# Reading side-chain swaps in a nanobody against N-acetylglutamate synthase

A phenylalanine in a loop near the start of the chain is the landmark of this site on N-acetylglutamate synthase. Our binder is a nanobody, and residues are numbered sequentially along each chain shown.

Target sequence: MKKNDSTFFNYDNRVFVSSKNTSNGEVDGRTHFVYHQEDAVVWAEYEGGEIVRGSLLGTADEKGNLHFCYHHINTSGTVRAGECKSTPHVLSDGRLQMHESWHWLNGDCSSGTSIIEEAEG

Starting nanobody: QLQLVESGGGLVQAGGSMRLSCAASGFSDENLVGWHRQAPGKQRELVAKIVRGTTNYDDSVKGRFTISRDNTKNTVYLQMNSLKVEDTAVYYCAALLILPDDNDLYWGQGTQVTVSS

Predicted structure:
Amino acid sequence: MKKNDSTFFNYDNRVFVSSKNTSNGEVDGRTHFVYHQEDAVVWAEYEGGEIVRGSLLGTADEKGNLHFCYHHINTSGTVRAGECKSTPHVLSDGRLQMHESWHWLNGDCSSGTSIIEEAEG
Amino acid sequence: QLQLVESGGGLVQAGGSMRLSCAASGFSDENLVGWHRQAPGKQRELVAKIVRGTTNYDDSVKGRFTISRDNTKNTVYLQMNSLKVEDTAVYYCAALLILPDDNDLYWGQGTQVTVSS
Repeated sequence: MKKNDSTFFNYDNRVFVSSKNTSNGEVDGRTHFVYHQEDAVVWAEYEGGEIVRGSLLGTADEKGNLHFCYHHINTSGTVRAGECKSTPHVLSDGRLQMHESWHWLNGDCSSGTSIIEEAEG
Repeated sequence: QLQLVESGGGLVQAGGSMRLSCAASGFSDENLVGWHRQAPGKQRELVAKIVRGTTNYDDSVKGRFTISRDNTKNTVYLQMNSLKVEDTAVYYCAALLILPDDNDLYWGQGTQVTVSS
């Protein structure tokens, strides 16, 4: 793993909530994410709504783009897994908004998009 | 393609002040613009950034450095006060253009700041 290069973004200890998701996704407005970062490695825990417990792990590039895999157990007891590319945008008040393109790695293996926003402080 | 040109660097005594300028062919409010620096043998580090009206600073320069933007001149400034020898570095202006499909990252060529004791 490449040592930390100077970037514009640091995801460590940032909390996000879902604001939009396509209907084939399981994350919704009740789901929250607690992000962490060490060098180029980013991970997070998420839960809420249909998510009993979820985790993601991936990398950030020098532009702040994230590429990660995620998996969770939903309220039906099913293990779901996917892959996501997540791009940072900055809201007018300085909070981060992540635009995400994801696809399931199990189930119907469909694709979707979502937006998560940094929680209001 | 965005072009960034830094100016204002040079030699200054410790305790002094200096202002760096980063002129661009065009900035928009959605561009994230920042100053990075790289001392000899060290990794490049973010010093300050600005997007719209929101600024952020590295702890080592907080209270001493101020980033500001003049949209009428397409220029971002770094005012550096109470300079220390450890501030000696090449200072780079960088801009991240946030686009719907991908982001574009641009770097200037850098300007040397040397703080003498």

Every structure and outcome here is a computed prediction, untested by experiment.

That phenylalanine is target F8, and it starts out in contact with binder L32, H36, L46, K49, A94 and L96. The nanobody's CDR2 loop lies along target V90 to S92, while CDR3 reaches target E62, K63, N65 and H89. Each round is compared with the parent sequence, meaning the best design so far, and a swap is carried forward only if the variant improves on it.

## Round 1: A95D

Is A95D expected to increase the binder's affinity for the target?

Prediction: No; a large decrease is expected.

Binder A95, in CDR3, only grazes target F8. With aspartate there, the nanobody cannot be placed reliably. A charge in this sheltered spot may be costly to strip of water, or may disturb the base of the loop.

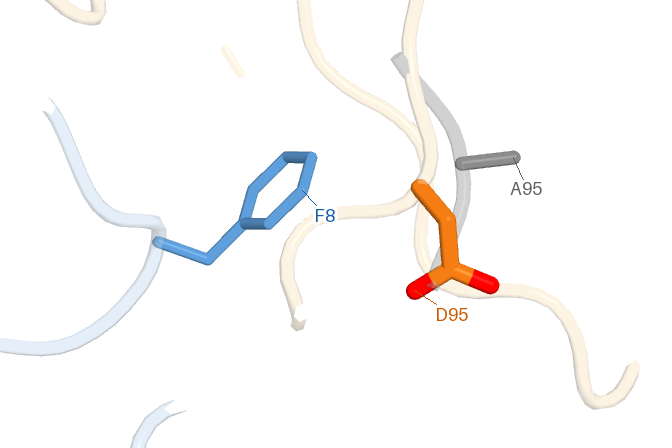
A95D overlaid on the parent's pose near target F8, with the old side chain gray, the new one orange and the target blue. Here and below, any dashes link polar atoms that lie close in one sampled model; the description keeps to bonds found in a majority of the models.

## Round 2: A94R/L105F

Relative to the parent sequence, would A94R/L105F raise or lower binding?

Prediction: Lower it, most likely.

In CDR3, A94 rests against target F8, and L105 against target E62 and K63. Both replacements are bulkier, and arginine adds a charge beside the ring. Crowding is plausible, but the variant's pose is uncertain and neither swap can be blamed alone.

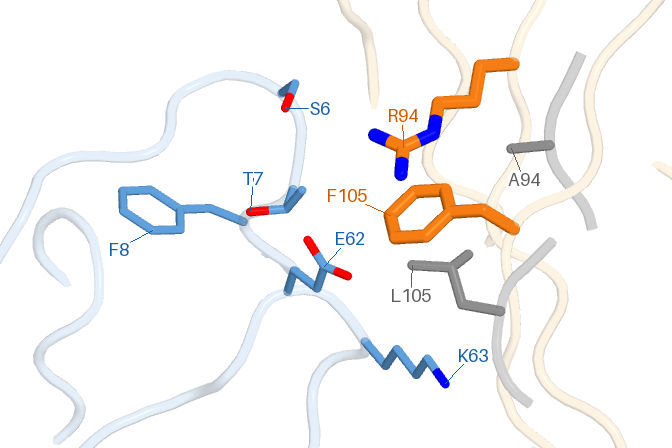
A94R/L105F with target S6, T7, F8, E62 and K63.

## Round 3: G34F

How does the G34F variant bind compared with the parent sequence?

Prediction: It is modelled to bind much more weakly.

Binder G34, in CDR1, lies at the edge of target F8. Aromatic rings often pair well, yet no dependable complex emerges. Glycine probably leaves room that a second ring would block.

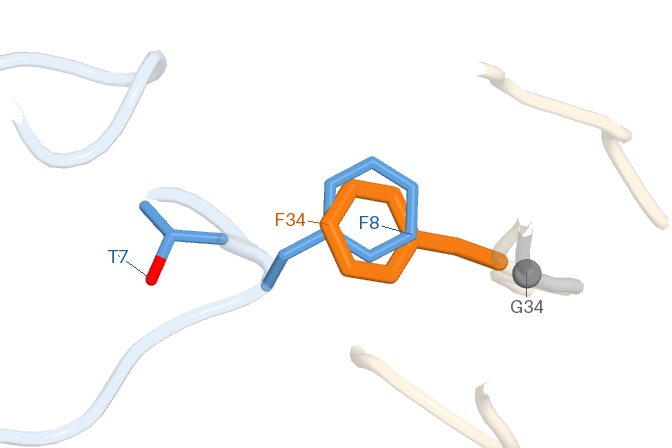
G34F overlaid on the parent's pose, with target T7 and F8.

## Round 4: A94W

Is A94W likely to strengthen binding?

Prediction: No, it is expected to weaken it greatly.

The methyl group of binder A94 already meets target F8. Tryptophan is far larger and leaves the binding mode unresolved, suggesting that greater hydrophobicity is no help where the side chain cannot fit.

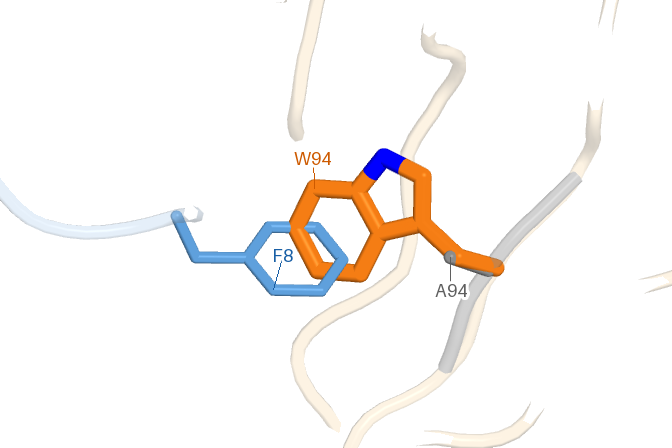
A94W overlaid on the parent's pose, with target F8.

## Round 5: N103T

Is N103T expected to increase affinity?

Prediction: No; essentially no change is expected.

Binder N103, in CDR3, hydrogen-bonds to target K63 through its own backbone. Threonine keeps that bond and adds others to the K63 backbone and target N65, but binder D102 loses its salt bridge to K63. The gains and the loss may cancel.

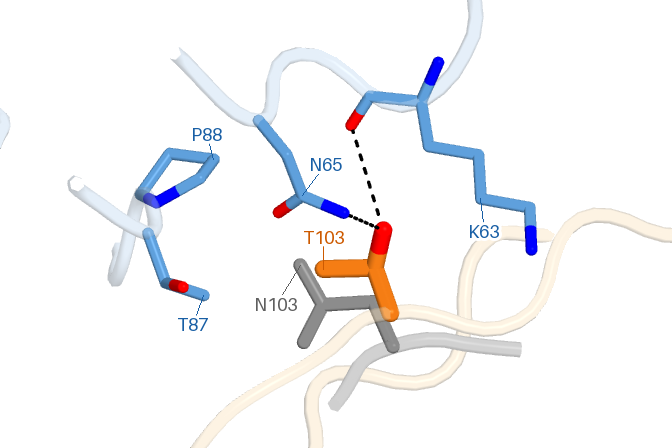
N103T with target K63, N65, T87 and P88.

## Round 6: I98T

Would I98T raise or lower binding relative to the parent sequence?

Prediction: Neither; computed binding stays about the same.

Binder I98, in CDR3, leans on target H89, and the smaller, more polar threonine does likewise. This contact apparently does not require a fully hydrophobic side chain.

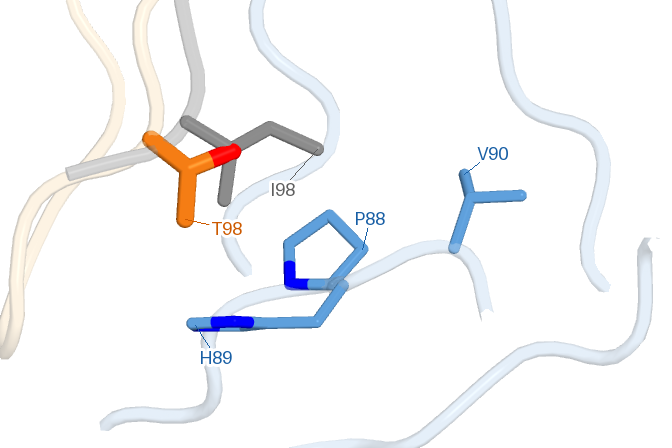
I98T with target P88, H89 and V90.

## Round 7: L32Y/G34D

How does L32Y/G34D compare with the parent sequence?

Prediction: Much weaker binding is expected.

In CDR1, L32 touches target F8 and F9, while G34 just brushes F8. The variant has no trustworthy pose. Aspartate brings bulk and charge where phenylalanine already fares badly, which could explain the loss, although the tyrosine may contribute.

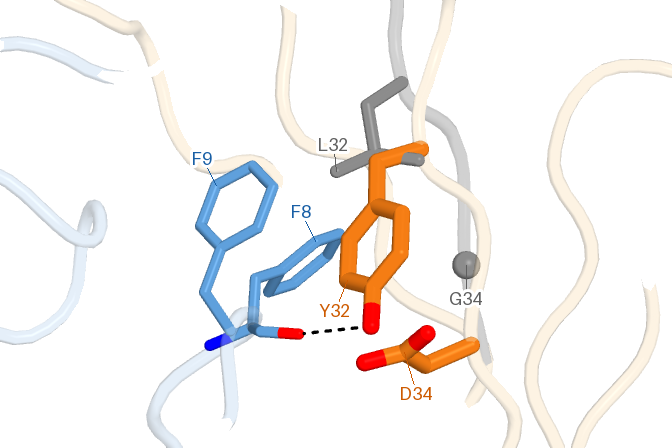
L32Y/G34D with target F8 and F9.

## Round 8: L96V/L105I

Is L96V/L105I likely to strengthen binding?

Prediction: No, it probably weakens it.

In CDR3, L96 nestles against target F8, F9 and K63, and L105 lies along target E62 and K63. Both swaps stay hydrophobic but move the side-chain branch next to the backbone. Shape may therefore matter, though the new contacts cannot be read reliably.

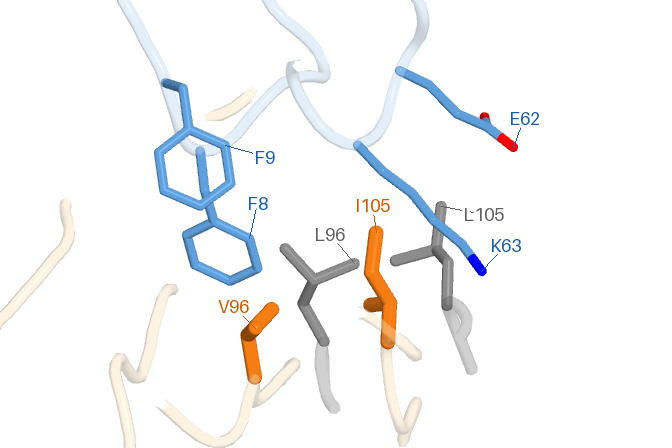
L96V/L105I with target F8, F9, E62 and K63.

## Round 9: L96V

Is L96V alone expected to increase affinity?

Prediction: No; a decrease is expected.

The pose is again uncertain. Valine is a carbon shorter than leucine and may fail to span target F8, F9 and K63. This swap could account for the previous round's loss, leaving the effect of L105I unknown.

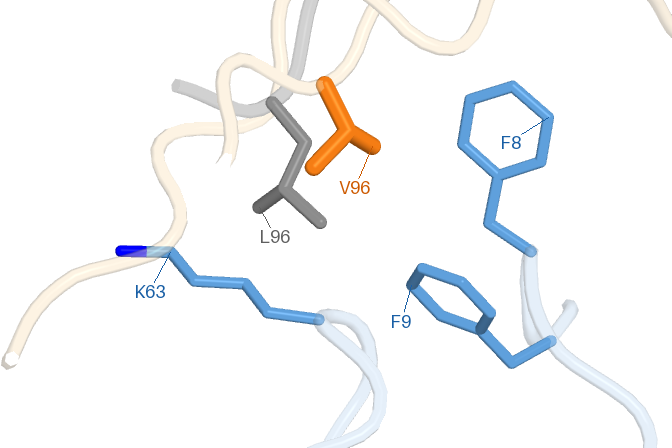
L96V with target F8, F9 and K63.

## Round 10: T54L

Relative to the parent sequence, would T54L raise or lower binding?

Prediction: Raise it, most likely.

Binder T54, in CDR2, scarcely reaches target D93 and G94. Leucine settles against D93, perhaps because its longer nonpolar side chain covers more of this target loop. T54L joins the parent sequence.

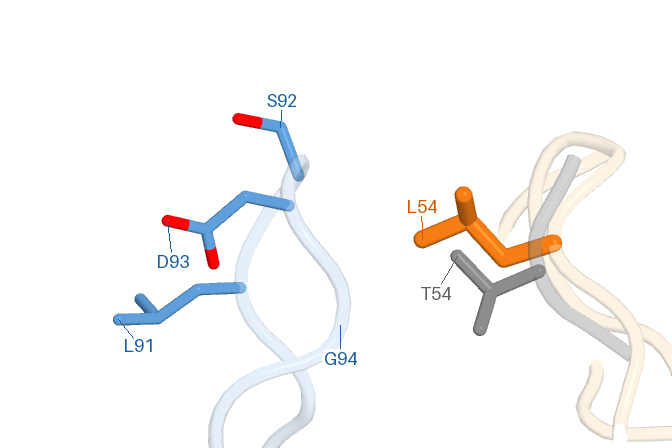
T54L with target L91, S92, D93 and G94.

## Round 11: R52Y

How does the R52Y variant bind compared with the parent sequence?

Prediction: It is modelled to bind more tightly.

Binder R52, in CDR2, hydrogen-bonds to the backbone of target V90 and L91. Tyrosine instead lies against L91 and S92. Elsewhere, binder L32 now reaches V90, and binder N103 bonds to the backbone of target P88. A closer overall fit seems to outweigh the lost bonds, and R52Y is kept.

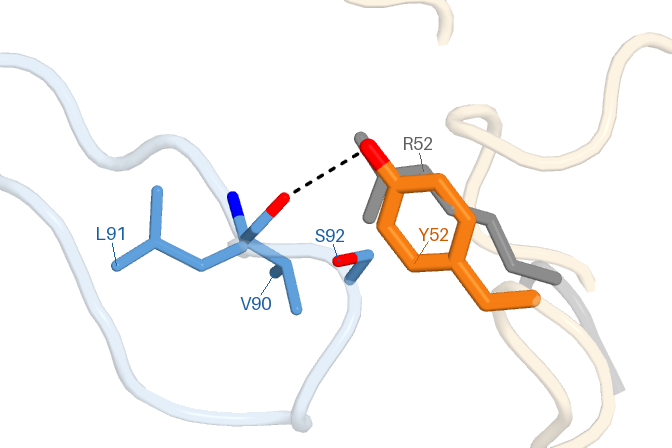
R52Y with target V90, L91 and S92.

## Round 12: L96Q/L105Y

Is L96Q/L105Y likely to strengthen binding?

Prediction: No, it is expected to weaken it sharply.

In the parent sequence, L96 meets target F8, F9 and K63, and L105 meets target T7, E62 and K63. The variant finds no convincing placement. A polar amide may suit the target's rings poorly, and tyrosine may crowd its neighbours, but the effects cannot be separated.

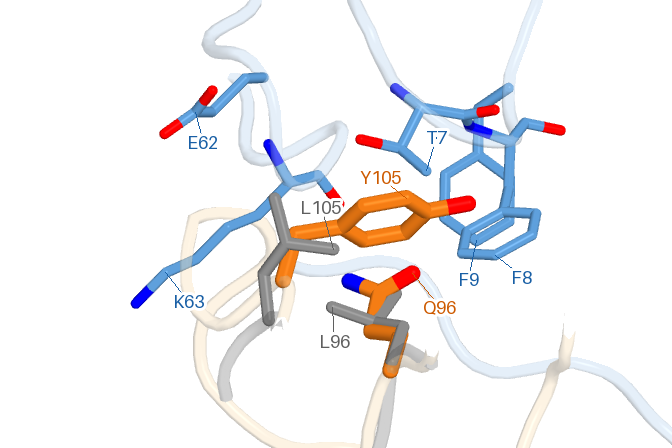
L96Q/L105Y overlaid on the parent's pose, with target T7, F8, F9, E62 and K63.

## Round 13: K49R/I98Q

Is K49R/I98Q expected to increase affinity?

Prediction: Yes, a large increase is expected.

In CDR2, R49 does what lysine did, touching target F8 and bonding to its backbone. In CDR3, Q98 keeps the contact with target H89 and also reaches V90, hydrogen-bonding to its backbone. Binder H36 shifts its hydrogen bond from the target T7 backbone to S6, which both H36 and binder R44 now press against, while binder L105 and W107 leave T7.

Glutamine's new bond is an attractive explanation, but this round alone cannot assign credit. Both swaps are carried forward.

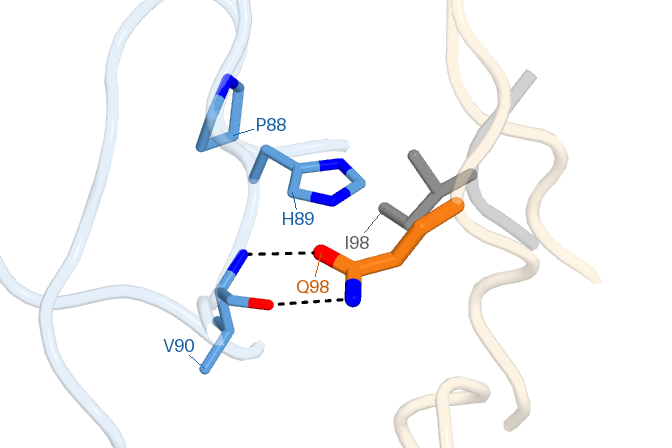
I98Q with target P88, H89 and V90.

## Round 14: G34A

Would G34A raise or lower binding relative to the parent sequence?

Prediction: Lower it, most likely.

Alanine makes fuller contact with target F8 than glycine does. However, in the binder's framework, L46 loses F8 and R44 loses target S6. Even a methyl group seems to nudge the target loop out of place, consistent with the heavier losses in variants carrying larger residues here.

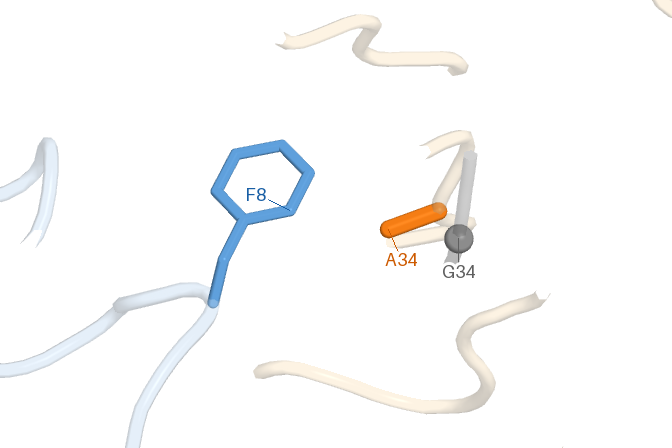
G34A with target F8.

## Round 15: P100D

How does P100D compare with the parent sequence?

Prediction: Weaker binding is expected.

Binder P100, in CDR3, skims target H99, and aspartate only skims H89 and H99. These contacts do not explain the loss. Proline's rigidity may help hold the loop in shape.

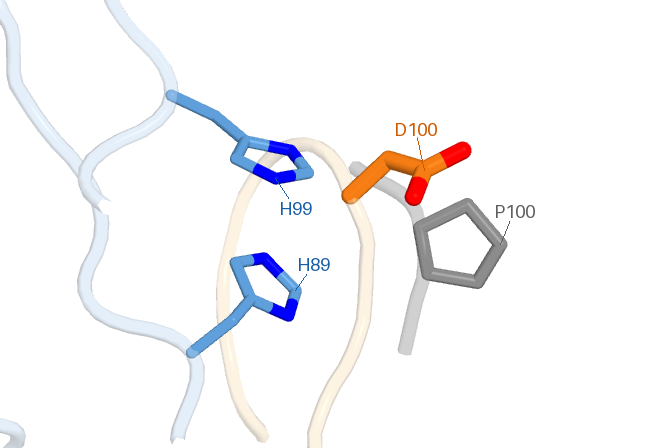
P100D with target H89 and H99.

## Round 16: L54I

Is L54I likely to strengthen binding?

Prediction: No, it is probably neutral.

In the current parent sequence, L54 makes only glancing contact with target S92, D93 and G94, and isoleucine does the same. This edge of the interface seems to accept either shape. Leucine stays.

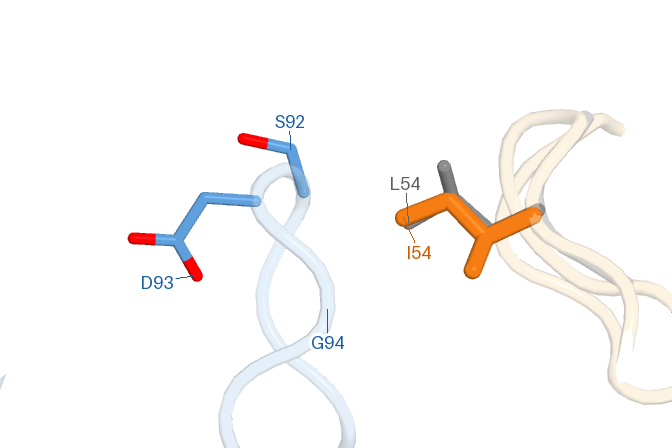
L54I with target S92, D93 and G94.

## Round 17: L96P

Is L96P expected to increase affinity?

Prediction: No; a large decrease is expected.

No reliable complex is obtained. Proline lacks leucine's reach toward target F8, F9 and K63, and it also restricts the backbone and removes an amide hydrogen. That added strain may be why it fares worse than valine.

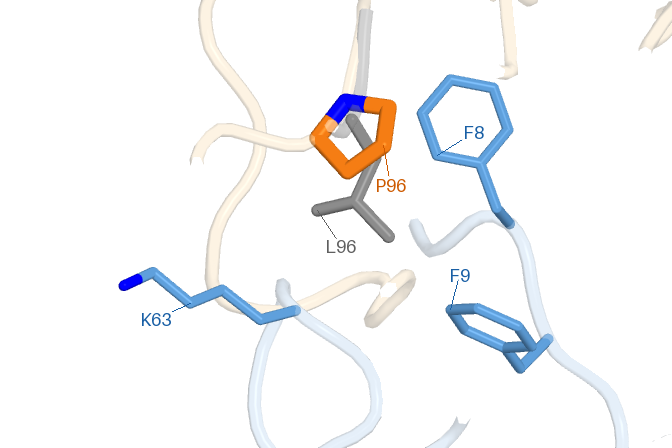
L96P overlaid on the parent's pose, with target F8, F9 and K63.

## Round 18: Q98T

Relative to the parent sequence, would Q98T raise or lower binding?

Prediction: Lower it, most likely by a wide margin.

Threonine still touches target H89 but gives up both the packing and the backbone bond with V90. Binder L32 also loses V90 and binder H36 loses target T7, while binder W107 gains target S6. Because R49 is unchanged, this isolates the value of Q98. Isoleucine and threonine probably tie in round 6 because neither makes glutamine's bond.

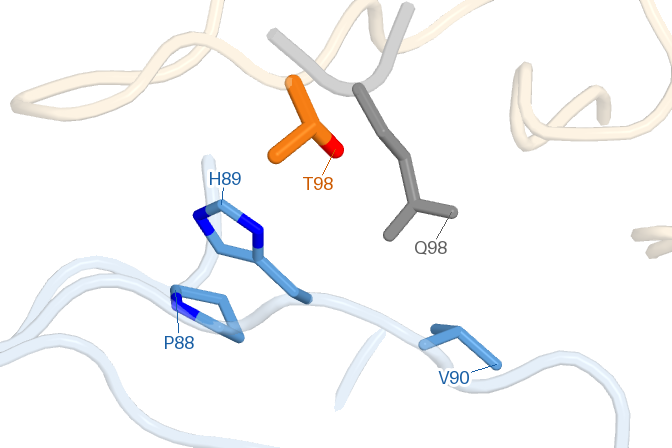
Q98T with target P88, H89 and V90.

## The final design

The best design comes from round 13 and carries K49R/R52Y/T54L/I98Q. It is predicted to bind far better than the start, and its interface is modelled with confidence.

Final nanobody: QLQLVESGGGLVQAGGSMRLSCAASGFSDENLVGWHRQAPGKQRELVARIVYGLTNYDDSVKGRFTISRDNTKNTVYLQMNSLKVEDTAVYYCAALLQLPDDNDLYWGQGTQVTVSS

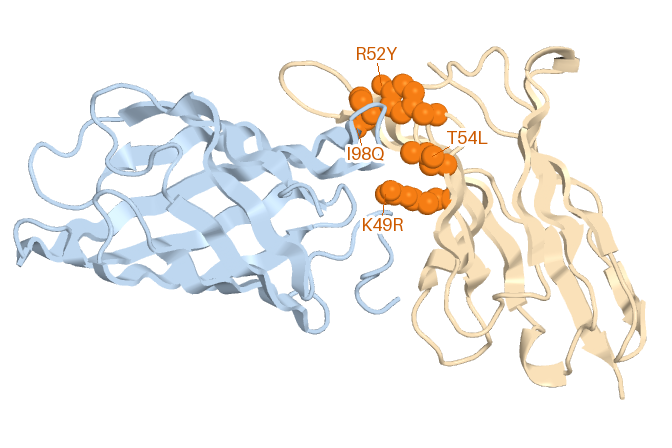
The whole final complex, with the target pale blue, the binder pale orange and side chains that differ from the start as orange spheres.

## What this target wants from a binder

The predictions favor a snug pocket around target F8, with glycine at binder position 34, a small alanine at 94 and a full-length leucine at 96. Binder L32, L46, R49 and L105 complete the lining, though their individual contributions are untested.

Along target H89 to G94, they favor glutamine at binder position 98, apparently long and polar enough to bond to the V90 backbone. Tyrosine is preferred to arginine at 52, and leucine or isoleucine serves at 54.

They argue against added bulk at binder positions 34 and 94, aspartate at 95 or in place of P100, and valine or proline at 96. They also favor judging a swap across the whole interface, since a new contact can come at the cost of others.